The target is an AlpA family transcriptional regulator from Simplicispira suum.

Target sequence: MKSHPPEPPSRPITSFPPGALVRTSDICRDPRRGYAGILPIDRSTWHRWVKSGKAPAGRCLAGTSTRVWEIEVVRSLGTMQ

Starting nanobody, numbered sequentially along the chain: QVQLQESGGGLVQAGGSLRLSCAASRSLGIGPNVNWYRQPPGMQRELVATITYVGITFYADSVKGRFTISRDRARNTVYLQMNSLKPEDTGVYYCNAARVDSETDELLEYWGQGTQVTVSS

Here is the predicted structure of the unmutated complex.
Amino acid sequence: MKSHPPEPPSRPITSFPPGALVRTSDICRDPRRGYAGILPIDRSTWHRWVKSGKAPAGRCLAGTSTRVWEIEVVRSLGTMQ
Amino acid sequence: QVQLQESGGGLVQAGGSLRLSCAASRSLGIGPNVNWYRQPPGMQRELVATITYVGITFYADSVKGRFTISRDRARNTVYLQMNSLKPEDTGVYYCNAARVDSETDELLEYWGQGTQVTVSS
């Protein structure tokens, strides 16, 4: 397996202020990092939700290919609205 | 090629209402979410509301309870009903749609040109 160096533990959910942009690595759980995720799902589940339209497609951060989502949208998927 | 067109902006007194429309020139297919962003004068653009393909909605805290996003799939149109408007709601409102291309997994993203909303005190 080709891997990157381990990422440091993600910051607590309270470190995402209103309007924060988050990536898949922020959204999903990752047991290798000890990270619970904003949602209790793995990356493959998130990808499947995005492709099916259950989750939003996201958008590219300006001038990059990095896909991001607004924290508020991600949180609403974890609650009934 | 898909084009998004915003309409319904204008000048309104505080406490008033406006309905913005975002019409797509054709169906966006499976998977699009549609967003409304706004850019207040001299400030960064911020997300206002989102509706996902399956109908899950989100609202910024500053507009929750006052704004309602909805979709008319038959008309390829998404609406933002804005009630109880405040001067701080003033800004250019942009419609954005995004989906993942099922063949390439690439993000397909579309932006409108924006519509001005001005709320006078």

Every structure and outcome described here is a model's prediction, and none has been checked by experiment.

The first mutant, N33I/Y53E, alters the binder's CDR1 and CDR2 loops. The starting design, our initial reference, has no reliable placement on the target, so neither old residue has identifiable partners. The pair is a predicted loss. The mutant cannot be placed reliably either, and the effects of the hydrophobic isoleucine and the charged glutamate cannot be separated.

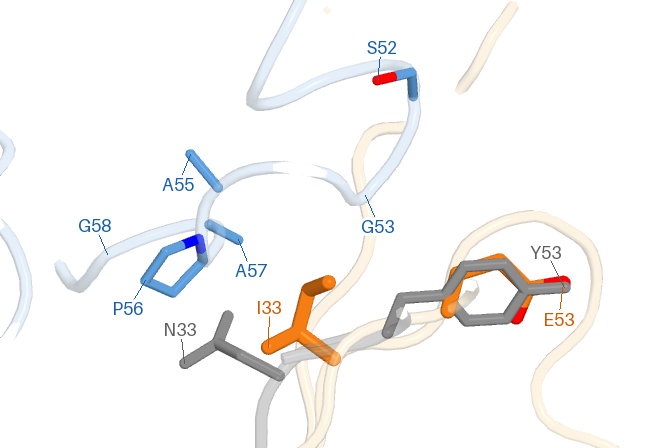
N33I/Y53E with target S52, G53 and A55 to G58, showing old side chains in gray, new ones in orange and target residues in blue. The close-ups each come from a single predicted structure, whose polar contacts are dashed; a bond that most other predictions lack is treated as absent in the text.

I30L moves the branch point of a CDR1 side chain whose partners are likewise unknown. This mutant is a poorer predicted binder than the reference. It still has no dependable binding geometry, so contacts offer no explanation.

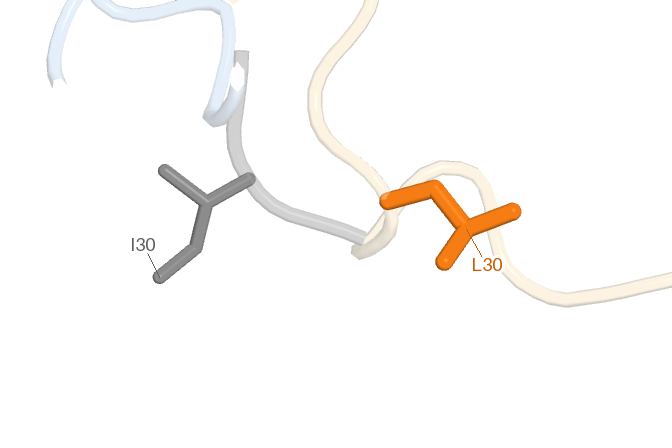
I30L, with the old binder laid onto the new pose and no target residue near enough to draw.

G31S/A98Y adds a small polar side chain in CDR1 and a large aromatic one in CDR3, again at positions with no established contacts. Together they are predicted to weaken binding. The complex remains uncertain, and neither mutation can be blamed individually.

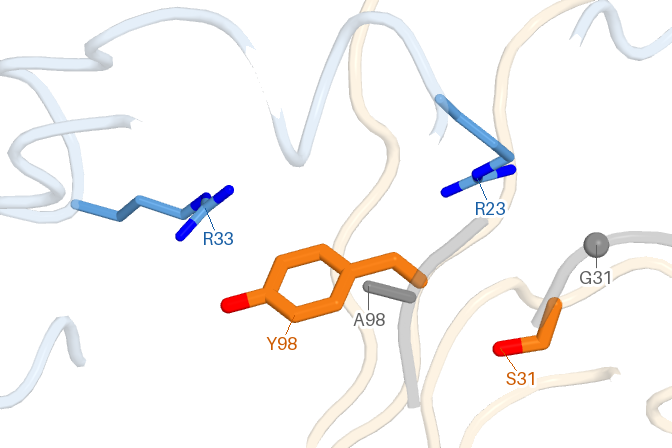
G31S/A98Y with target R23 and R33, the old binder laid onto the new pose.

N33T returns to the binder's N33, still without defined partners, and exchanges its amide for a hydroxyl and a methyl group. The modelled interaction gets stronger, and this mutant becomes the reference. A credible complex now appears, in which T33 rests against target P56 and hydrogen-bonds to the backbone of target A57. Threonine probably suits this loop because it offers both a nonpolar surface for the proline and a short polar reach to the main chain. Isoleucine, tried earlier alongside Y53E, has no such hydroxyl.

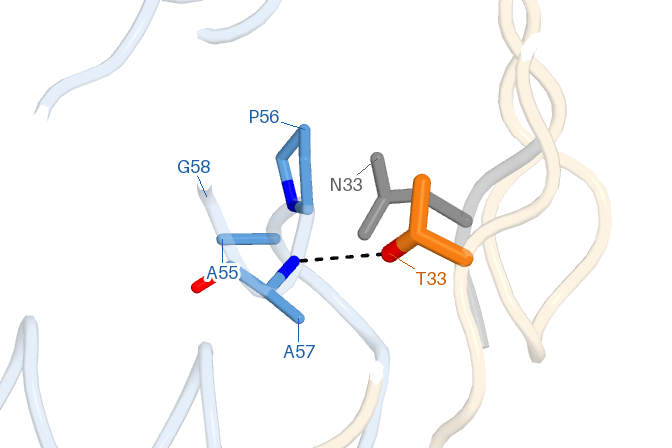
N33T beside target A55, P56, A57 and G58.

A98V enlarges a CDR3 alanine that only grazes target A57 and G58. The result is a large predicted loss. The binder no longer has a reliable placement, which suggests that a branched, nonpolar side chain fits badly so near the target backbone. A light contact need not mean there is space to fill.

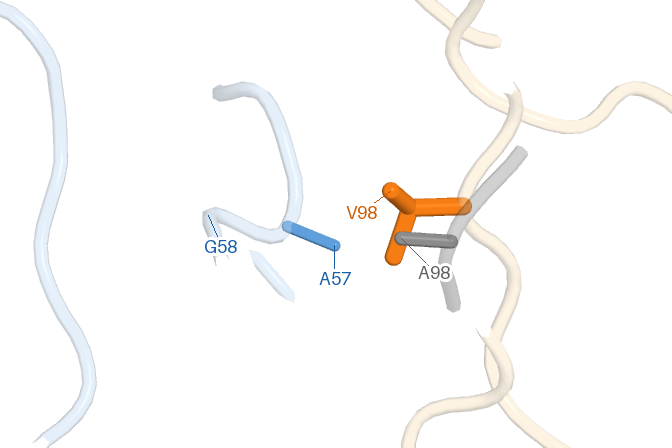
A98V next to target A57 and G58.

I56N/N96F makes one binder position polar and another aromatic. In the reference, I56 in CDR2 lies against target K54, L77 and M80, while N96 in CDR3 has no consistent partner. The mutant is a better predicted binder, and both mutations are carried forward.

N56 keeps the contact with target M80 and hydrogen-bonds to the backbone of target K54, while F96 leans on target R59. Elsewhere, binder Y37 gains a hydrogen bond to target E70, and binder F58 trades target E72 for S76 and L77. The interface seems to have resettled, though either mutation, or both, could be responsible.

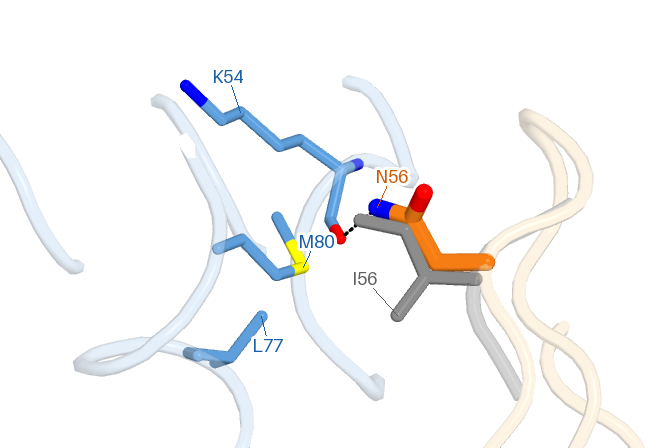
I56N among target K54, L77 and M80.

F96L replaces the binder ring that meets target R59 with an aliphatic side chain. Predicted binding is essentially unchanged, and the reference keeps F96. Leucine contacts the same arginine, so this site appears to accept nonpolar bulk without requiring an aromatic ring.

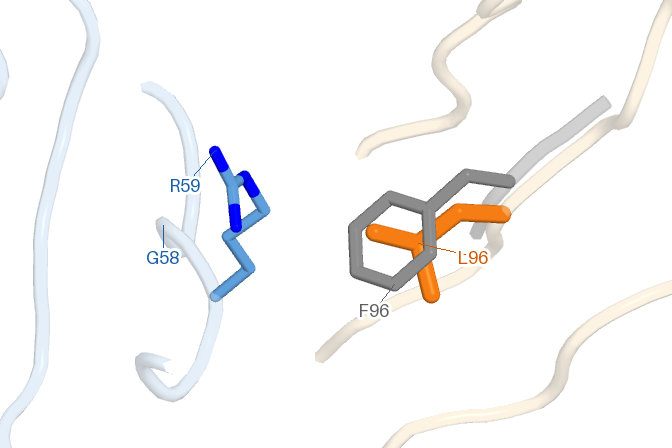
F96L with target G58 and R59.

A98S adds a hydroxyl to the binder alanine that brushes target A57 and G58. This is a predicted gain, and S98 joins the reference. The serine hydrogen-bonds to the backbone of target G58, turning a marginal contact into a specific one. A preference for something small and polar would also fit the losses with valine and, less directly, with the double mutant containing tyrosine.

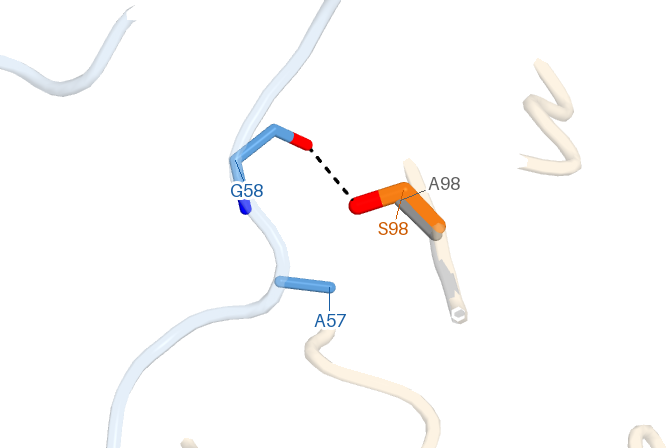
A98S alongside target A57 and G58.

T52R puts a long, positively charged side chain into CDR2, where T52 hydrogen-bonds to the backbone of target G53 and nestles against target K54, A55 and P56. The modelled interaction gets much weaker. No trustworthy complex remains. Arginine probably cannot fit where threonine sat or reproduce its close hydrogen bond, and its charge may be unwelcome near the target's lysines.

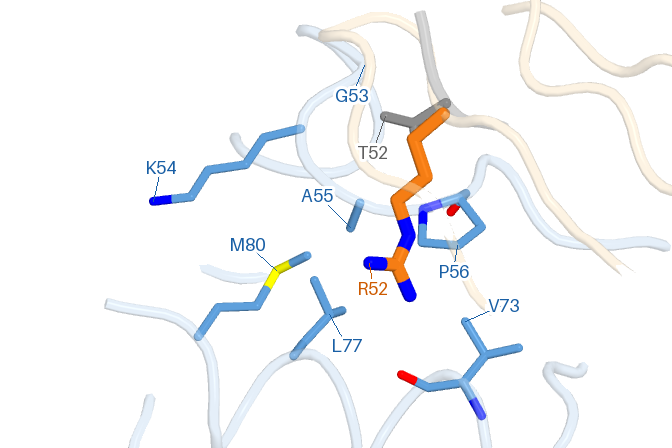
T52R laid onto the earlier design's pose, with target G53 to P56, V73, L77 and M80.

E109T shortens and neutralizes a CDR3 glutamate that lies along target R59 and hydrogen-bonds to the backbone of target C60. It is predicted to weaken binding greatly. T109 makes no lasting contact with the target, most likely because it lacks the reach. Removing a negative charge beside an arginine may add to the cost.

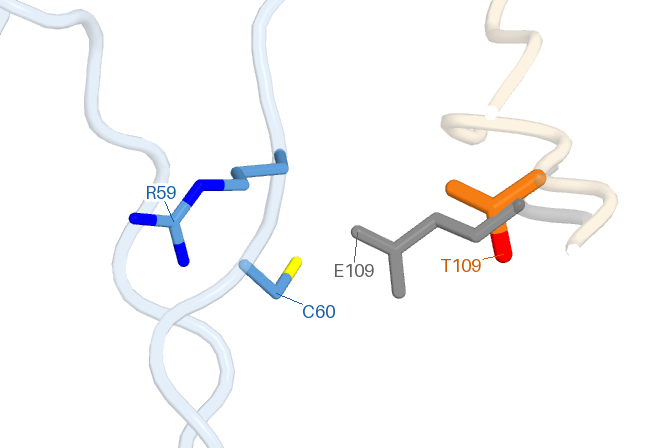
E109T near target R59 and C60.

G29S/L108K changes a CDR1 and a CDR3 residue, neither in regular contact with the target. The mutant is a far poorer predicted binder. The new residues make no regular contact either, yet binder T52 loses its packing against target K54 and A55, and binder Y53 loses its main-chain hydrogen bond with target G53. An indirect change in loop shape is plausible, but it cannot be assigned to one mutation.

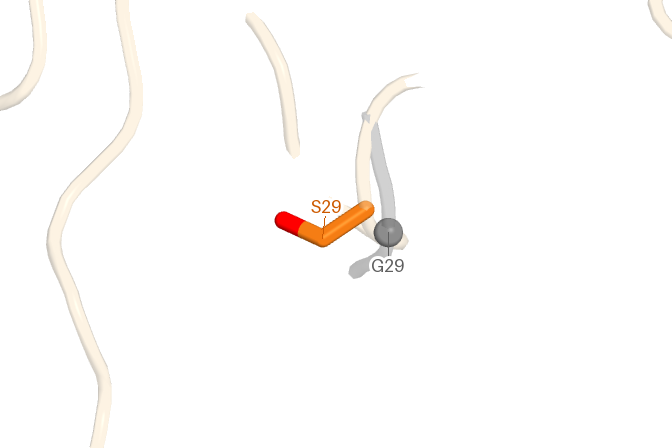
G29S, with no target residue close enough to be shown.

Y53F/S102G removes a hydroxyl in CDR2 and a whole side chain in CDR3. Binder Y53 touches target G53 and bonds to it backbone to backbone, while binder S102 only skims target K51. The modelled interaction stays about the same, and the reference is retained. Both new residues keep those contacts, although binder T52 slips off target A55. The tolerance makes sense, since a bond between backbones does not use the tyrosine hydroxyl.

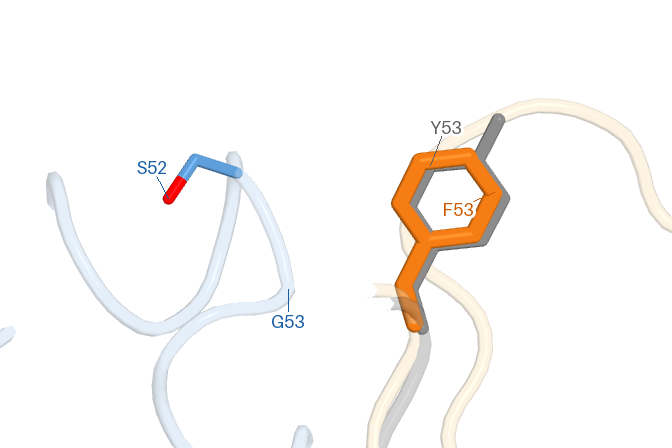
Y53F, from the Y53F/S102G mutant, with target S52 and G53.

L28F/Y53F pairs the same change beside target G53 with a larger side chain at binder L28, a CDR1 residue with no stable target partner. This combination is a predicted loss. F28 finds no partner either, and F53 still touches target G53 but loses the backbone hydrogen bond. Binder T52 and V54 also stop packing against target K54. Because Y53F was tolerated in the previous mutant, suspicion falls on L28F or on the combination.

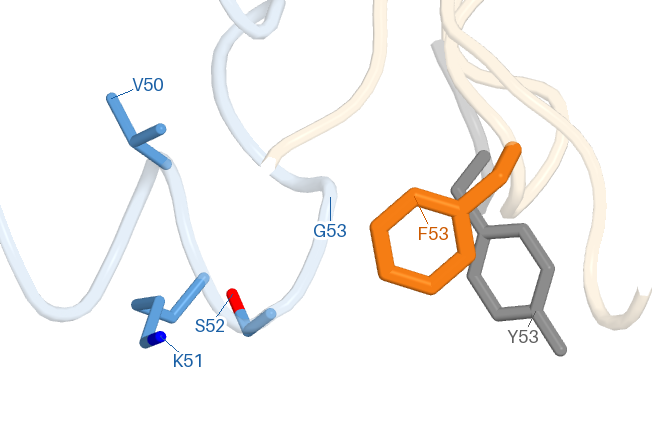
Y53F, from the L28F/Y53F mutant, with target V50, K51, S52 and G53.

V54L/F58M exchanges two hydrophobic CDR2 residues for others. Binder V54 contacts target G53 and K54 and shares a backbone hydrogen bond with that glycine, while binder F58 spans target P56, V73, S76, L77 and M80. A large predicted loss follows.

L54 retains only target K54, and M58 only target S76. Binder T52 also loses packing, and binder Y53 its backbone bond. A flexible methionine may be a poor substitute for a broad ring on this mostly nonpolar patch, and leucine may displace the loop, but their shares of the loss are unknown.

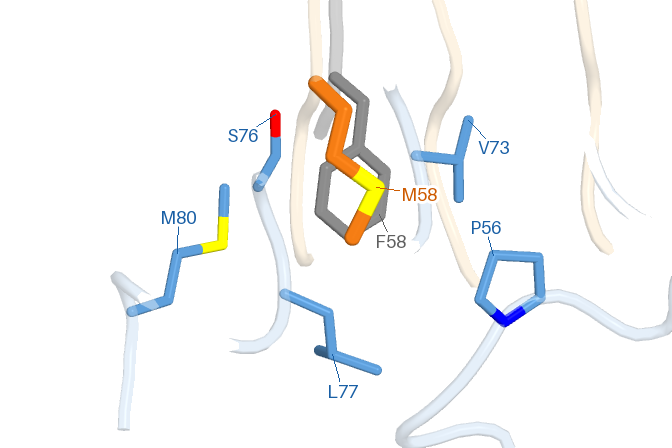
F58M with target P56, V73, S76, L77 and M80.

Y53F now comes alone, at the binder position that touches target G53 and bonds to its backbone. Predicted binding is about level with the reference, which keeps tyrosine. Phenylalanine preserves both interactions, so the hydroxyl looks dispensable. This supports the idea that the L28F/Y53F loss depended on L28F.

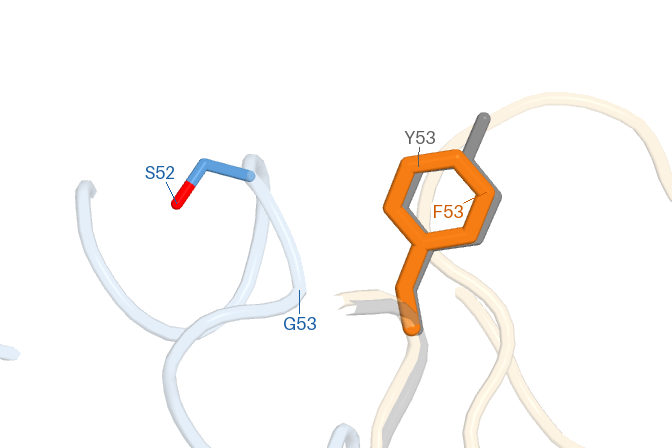
The single mutation Y53F beside target S52 and G53.

D105A removes a carboxylate from CDR3. Binder D105 forms a salt bridge with target K51 and uses its own backbone to hydrogen-bond to target R67. The modelled interaction gets weaker. Alanine keeps the backbone bond but cannot form the salt bridge, the likely source of the loss. The effect seems to spread, as binder T52 parts from target K54 and A55 and binder Y53 loses its bond to target G53.

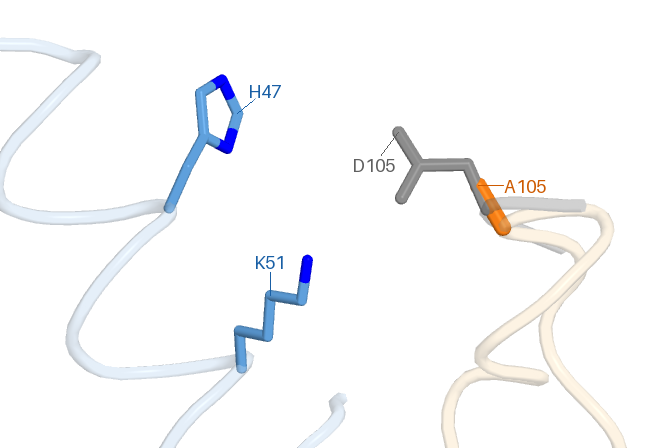
D105A with target H47 and K51.

G31Q gives a long polar side chain to a CDR1 glycine that lightly touches target K51 and G53. The mutant is a poorer predicted binder. Q31 merely grazes target K51, while binder Y53 and V54 lose their backbone bonds to target G53 and binder T52 loses contact with target K54. Glycine's small size or flexibility may help the neighboring CDR2 settle, which is compatible with the earlier G31S/A98Y loss.

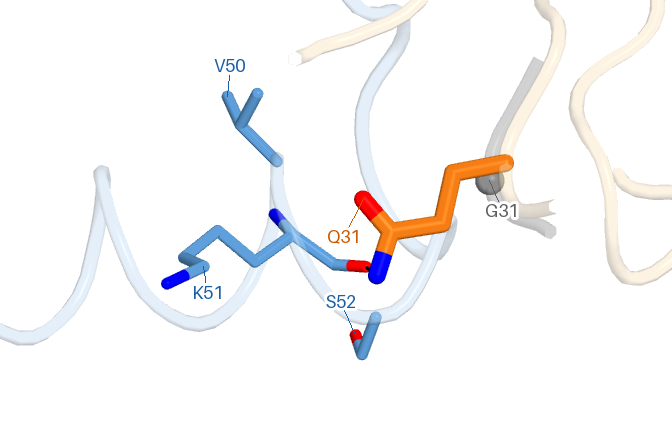
G31Q near target V50, K51 and S52.

The best design overall carries N33T/I56N/N96F/A98S. It is a far better predicted binder than the starting nanobody, although confidence in its modelled interface is only moderate.

Final sequence: QVQLQESGGGLVQAGGSLRLSCAASRSLGIGPTVNWYRQPPGMQRELVATITYVGNTFYADSVKGRFTISRDRARNTVYLQMNSLKPEDTGVYYCFASRVDSETDELLEYWGQGTQVTVSS

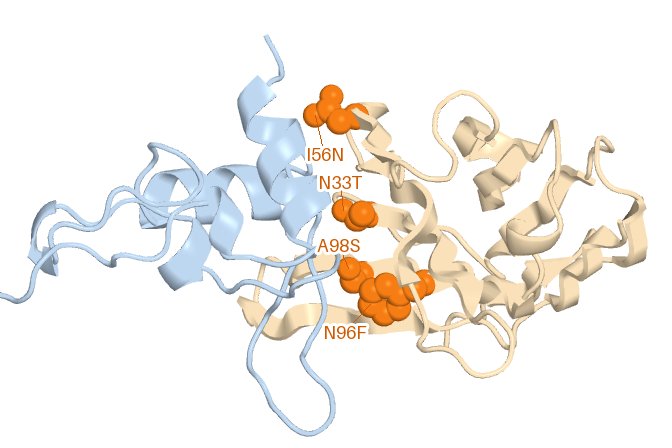
The whole final complex, with the target in pale blue, the binder in pale orange and side chains that differ from the start as orange spheres.

The predictions favor a binder that follows the target's G53 to C60 loop and hydrogen-bonds to its backbone. Compact polar side chains do this at binder T33, T52, N56 and S98, helped by the main chain of Y53 and V54 and the longer reach of E109. Around these bonds, they favor an acidic residue at binder position 105 for target K51, phenylalanine or leucine at 96 for target R59, and probably a broad ring at 58 for the patch around target P56 and L77. Binder position 53 accepts tyrosine or phenylalanine. Framework Y37 and L47 meet target E70, and binder T50, V100 and L107 add packing, though none of these was varied.

The predictions argue against bulky side chains at binder positions 31, 52 and 98, against trimming the acidic residues at 105 and 109, and against the V54L/F58M pair. Even residues away from the contact surface call for care, because several predicted losses come with a loosening of CDR2 from target G53 to A55 when that binder loop is itself unchanged.